Client: The target is the Vibrio cell envelope integrity protein TolA, possibly just one domain: MLRWMLAISILCTWVVHANEPMAEQQKEQKQAIERTLSPMELTFEAQRWGAIYTQLISQNLPDQSEYKGEVCRVNIRLHPSGSVRRVANLPPPPNKKSTNQELLCNDVFLTVYRLKRFPMPKQANLKEKLQNINLTVTP

The starting binder is a nanobody: QWQLVESGGGLVQAGGSLRLSCTASGFTLSDYITGWYRQTAGNEREWVAFIFSGDITNYADSVKGRFTISRDNAKNTVYLQMNSLKPEDTAVYYCAARLFGRTDQSWGQGTPVTVSS

Where do they meet?

Consultant: Mostly on target helices, where hydrophobic Leu103, Phe109 and Leu110 lie among charged Glu66, Asp107 and Arg114. Every structure and binding effect here is predicted, not measured. Numbering runs sequentially along each chain, without an antibody scheme.

Client: What does Leu29→Phe do? That CDR1 leucine has no lasting target contact.

Consultant: It is predicted to be helpful and becomes the reference, the best design so far, on which new candidates build. Phenylalanine makes no lasting contact either, so the gain is unexplained.

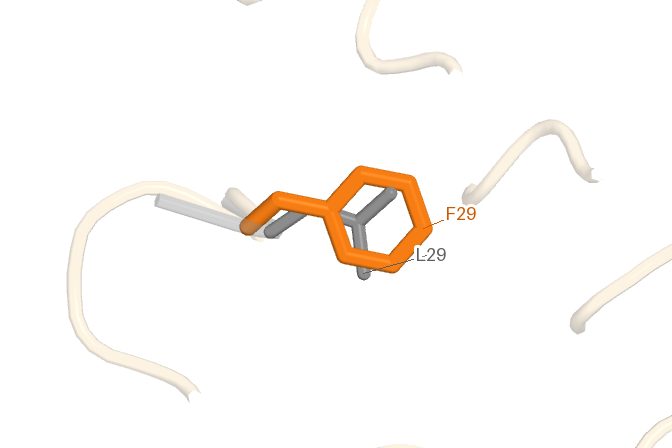
Leu29→Phe, old side chain gray and new orange, with no target residue (blue in other close-ups) near enough to draw. Only one of the repeated predictions is pictured each time, with dashes for its possible hydrogen bonds; the text goes by what most predictions agree on, which may be fewer bonds.

Client: And Phe50→His + Ile56→Tyr + Arg98→Tyr + Thr103→Asp? The CDR2 pair covers target Phe109 and Leu110; in CDR3, Arg98 forms a salt bridge with target Asp107, and Thr103 hydrogen-bonds to target Glu66.

Consultant: This candidate scores far below the reference and cannot be placed reliably. Losing the salt bridge and putting an acid near target Glu66 could both hurt, but no swap is isolated.

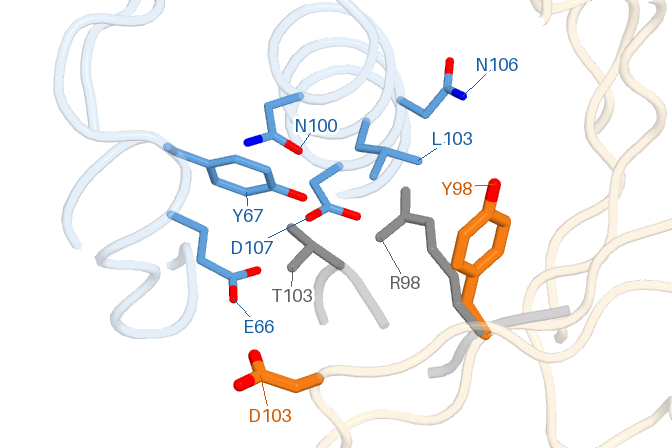
Thr103→Asp + Arg98→Tyr, overlaid on the earlier pose, with target Glu66, Leu103 and Asp107.

Client: What about Thr103→Val? Besides its hydrogen bond, the threonine rests against target Glu66, Tyr67 and Leu103.

Consultant: The swap is predicted to be harmless, and the reference stays. Similarly shaped valine keeps the packing without the hydroxyl, suggesting the bond is dispensable.

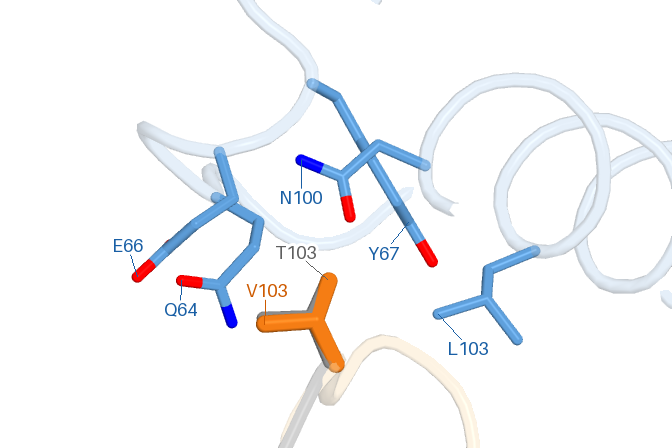
Thr103→Val beside target Glu66, Tyr67 and Leu103.

Client: Take Phe52→Pro + Asn58→Thr + Thr103→Arg + Gln105→Tyr. The old residues respectively touch target Leu110, bond to Asn89, bond to Glu66 and graze Leu103.

Consultant: A much weaker binder is expected, with no trustworthy pose. Proline may distort CDR2 while removing an aromatic contact, though any of these swaps could contribute.

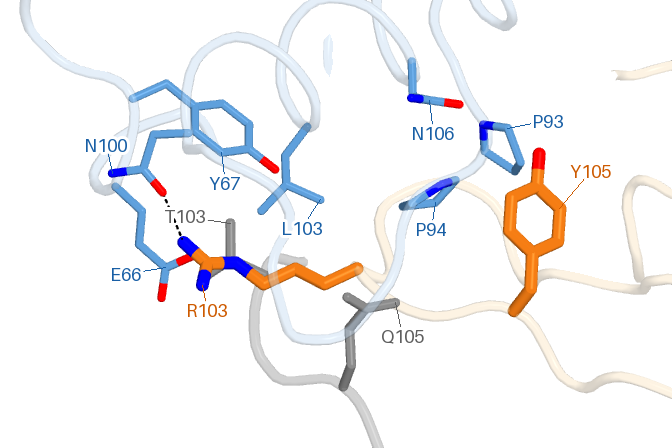
Thr103→Arg + Gln105→Tyr with target Glu66, Tyr67 and Leu103.

Client: How about Ser53→Glu, at a CDR2 serine with no steady hold on the target?

Consultant: It scores level with the reference and isn't kept. The glutamate finds no stable partner, although binder Arg98 gains a hydrogen bond to target Tyr67.

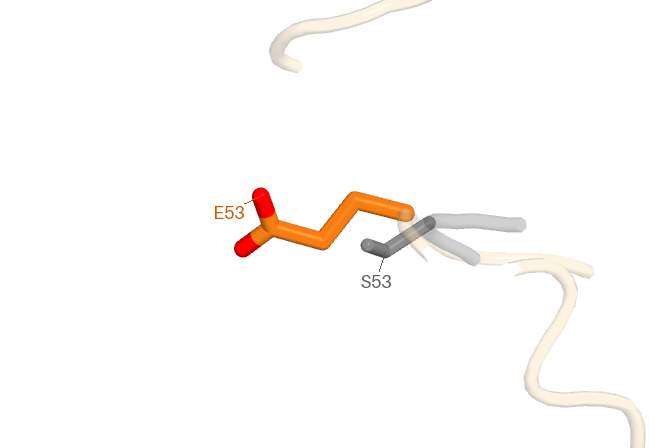
Ser53→Glu, with no target residue close enough to show.

Client: And Asn58→Thr alone? This CDR2 asparagine hydrogen-bonds to target Asn89 and leans on Phe109.

Consultant: That is computed to be unfavorable. Threonine still meets target Phe109 but loses the bond, probably through shorter reach. Framework Trp47 also loses contact with target Asn106.

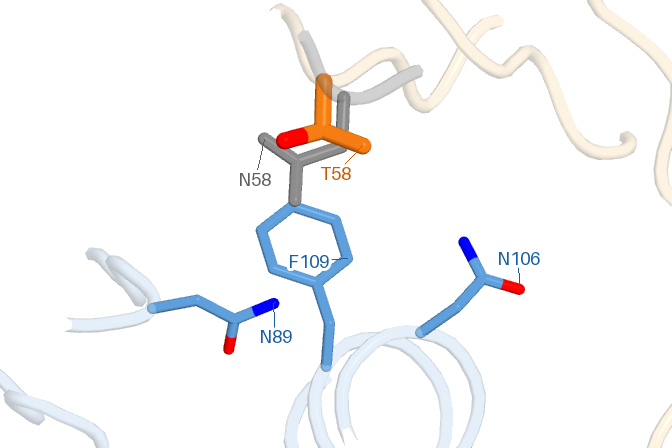
Asn58→Thr near target Asn89, Asn106 and Phe109.

Client: What of Thr28→Ile + Ser53→Glu + Leu99→Arg + Thr103→Val? Only Thr103 consistently touches the target, at Glu66, Tyr67 and Leu103.

Consultant: This candidate is expected to be a stronger binder and becomes the reference. Binder Glu53 now forms a salt bridge with target Arg114, Val103 adds target Gln64, and binder Ile28 and Arg99 make no steady contact. The bridge may help, but neither Glu53 nor Val103 helps alone, so credit stays with the combination.

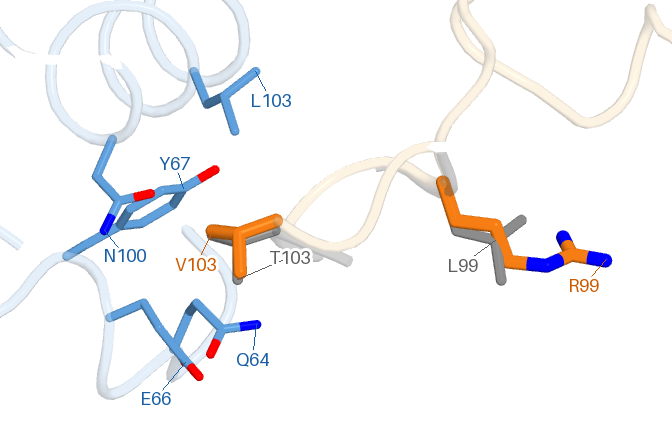
Thr103→Val + Leu99→Arg with target Gln64, Glu66, Tyr67 and Leu103.

Client: Then Glu53→Trp, replacing that partner of target Arg114?

Consultant: It is predicted to be harmful. Tryptophan finds no lasting contact and cannot complement the positive charge, which suggests the bridge matters in this background.

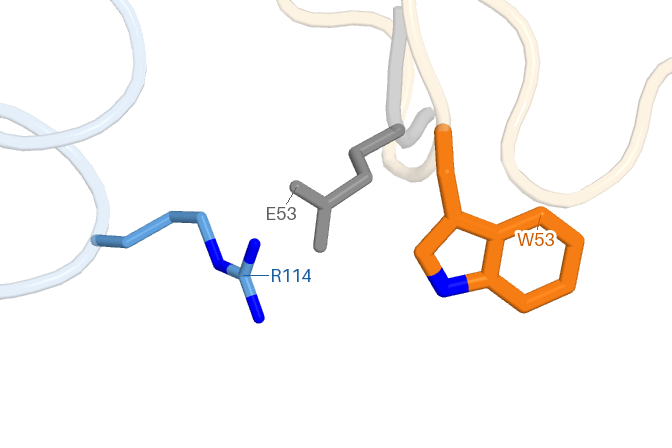
Glu53→Trp beside target Arg114.

Client: What about Phe29→Leu, restoring the starting residue? The phenylalanine still lacks a steady target contact.

Consultant: It scores above the reference and replaces it. Leucine stays off the target too, but binder Phe52 gains target Asn106 and Phe109, while binder Phe50 loses Phe109 and Leu110. Since opposite swaps help in different backgrounds, the effect may be indirect; the contacts don't settle it.

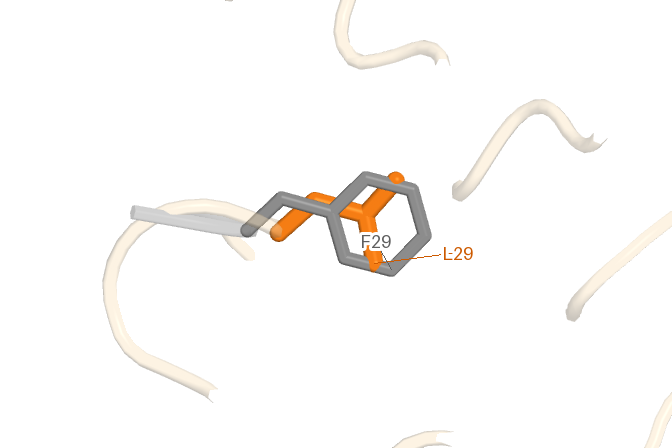
Phe29→Leu, with no target residue within drawing distance.

Client: And Ile33→Leu in CDR1? The isoleucine only brushes target Asp107.

Consultant: It is computed to be strongly unfavorable. Leucine grazes target Asp107 and Leu110, and among other shifts, binder Phe52 loses its newly gained contacts. Different branching may disturb neighboring side chains, though that hardly explains so large a drop.

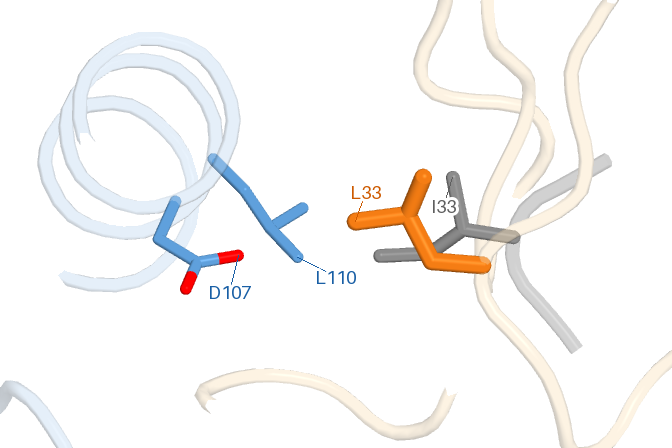
Ile33→Leu near target Asp107 and Leu110.

Client: Consider Phe50→Thr + Phe52→Tyr + Phe100→Arg + Gln105→Asn. The CDR2 rings cover target Leu103, Asn106, Phe109 and Leu110. In CDR3, Phe100 lies against target Pro62, Asp107, Leu110 and Arg114, while Gln105 skims target Leu103.

Consultant: The candidate scores far below the reference. Binder Tyr52 retains its packing, but Thr50 scarcely reaches the target, and Arg100 brings positive charge near target Arg114. Lost packing and repulsion are plausible causes that can't be separated here.

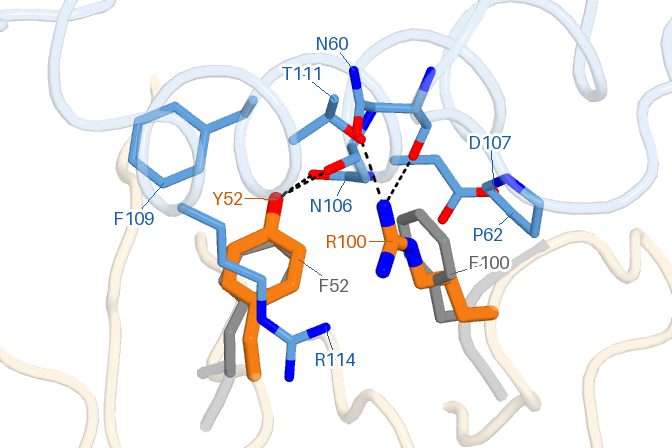
Phe100→Arg + Phe52→Tyr with target Pro62, Asn106, Phe109 and Arg114.

Client: How does Asn58→Phe + Arg98→Val + Gly101→Tyr + Val103→Lys fare? Asn58 bonds to target Asn89 and Asn106, Arg98 to target Tyr67 and Asp107, and Gly101's backbone to target Gln64 and Asp107. Val103 touches target Glu66, Tyr67 and Leu103.

Consultant: It is expected to be a far weaker binder. The nanobody shifts and those polar links vanish, suggesting that together they help position it.

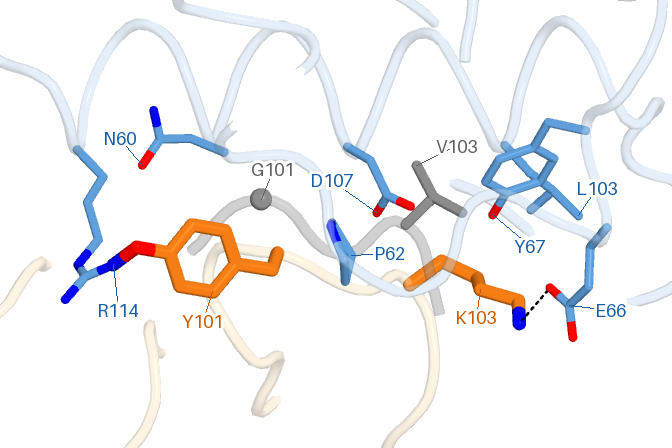
Gly101→Tyr + Val103→Lys near target Pro62, Leu103 and Asp107, with the old binder overlaid on the new pose.

Client: And Phe50→Ile + Phe52→Leu + Asn58→Ser + Phe100→Tyr? Those rings line the target from Leu103 to Arg114, and the asparagine bonds to target Asn89 and Asn106.

Consultant: The set is predicted to be very harmful. Binder Tyr100 adds hydrogen bonds to target Asn60 and Thr111, but each smaller CDR2 residue loses contacts. Those losses may dominate, or the added hydroxyl may itself be costly.

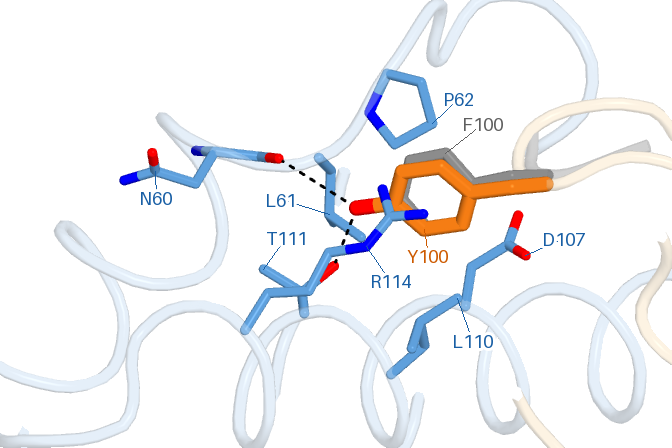
Phe100→Tyr among target Asn60, Pro62, Thr111 and Arg114.

Client: What about just Phe100→Trp, at the ring touching target Pro62, Asp107, Leu110 and Arg114?

Consultant: That is computed to be highly unfavorable. Tryptophan keeps those neighbors, adds target Thr111 and hydrogen-bonds to Asp107, so the contacts don't explain the result. Perhaps the larger ring strains the fit.

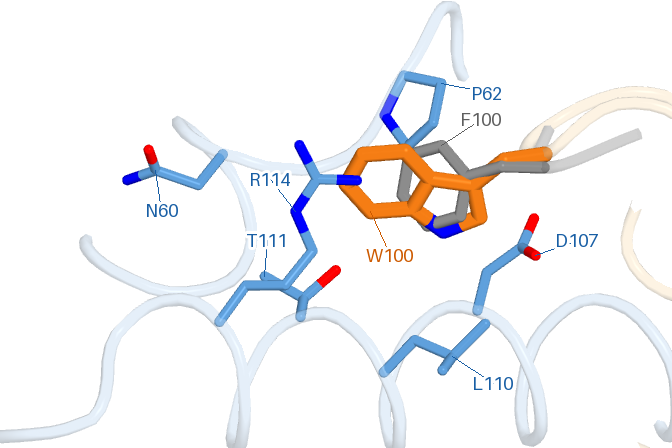
Phe100→Trp among target Pro62, Asp107, Leu110 and Thr111.

Client: And Gln105→Leu, where glutamine only skims target Leu103?

Consultant: This swap is predicted to be helpful and joins the reference. Leucine settles against target Leu103, probably because a hydrophobic side chain suits that surface better than an amide.

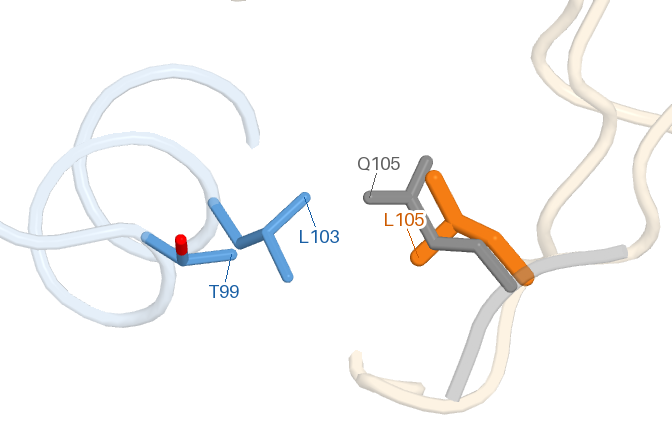
Gln105→Leu beside target Thr99 and Leu103.

Client: What happens with Phe52→Asp? The ring contacts target Asn106, Phe109 and Leu110.

Consultant: A weaker binder is expected. Aspartate gains a salt bridge to target Arg114 but keeps only Leu110 of the old neighbors. The charge pair apparently cannot repay the lost aromatic packing.

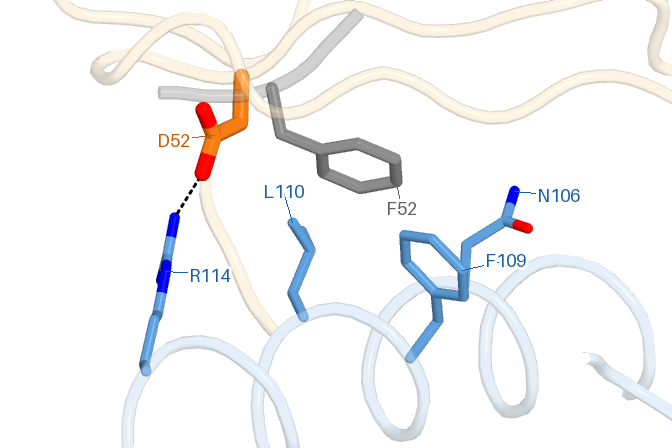
Phe52→Asp with target Asn106, Phe109, Leu110 and Arg114.

Client: Which candidate is best overall?

Consultant: The one carrying Thr28→Ile + Ser53→Glu + Leu99→Arg + Thr103→Val + Gln105→Leu. It scores far above the start, with a confidently predicted interface: QWQLVESGGGLVQAGGSLRLSCTASGFILSDYITGWYRQTAGNEREWVAFIFEGDITNYADSVKGRFTISRDNAKNTVYLQMNSLKPEDTAVYYCAARRFGRVDLSWGQGTPVTVSS

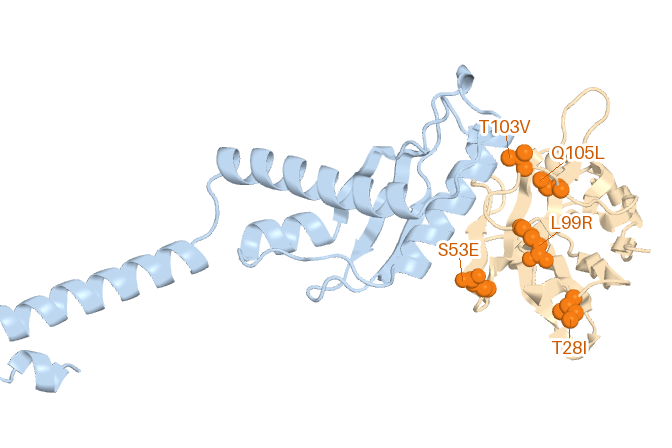
The whole final complex, target pale blue and binder pale orange, with side chains changed from the start as orange spheres.

Client: So what does this target want from a binder?

Consultant: The predictions favor phenylalanines at binder positions 50, 52 and 100 along the target's helical face, with hydrophobic Ile56, Val103 and Leu105 extending the packing. They also favor matched polar partners: binder Asn58 with target Asn89, binder Arg98 and the Gly101 backbone with target Asp107, and binder Glu53 with target Arg114. Support for binder positions 50, 56, 98 and 101 comes only from contacts and combined swaps.

In the binder, they disfavor trading Ile33 for leucine, Phe52 for aspartate or Glu53 for tryptophan, as well as shortening Asn58 or enlarging Phe100, even when a replacement offers a new hydrogen bond or salt bridge.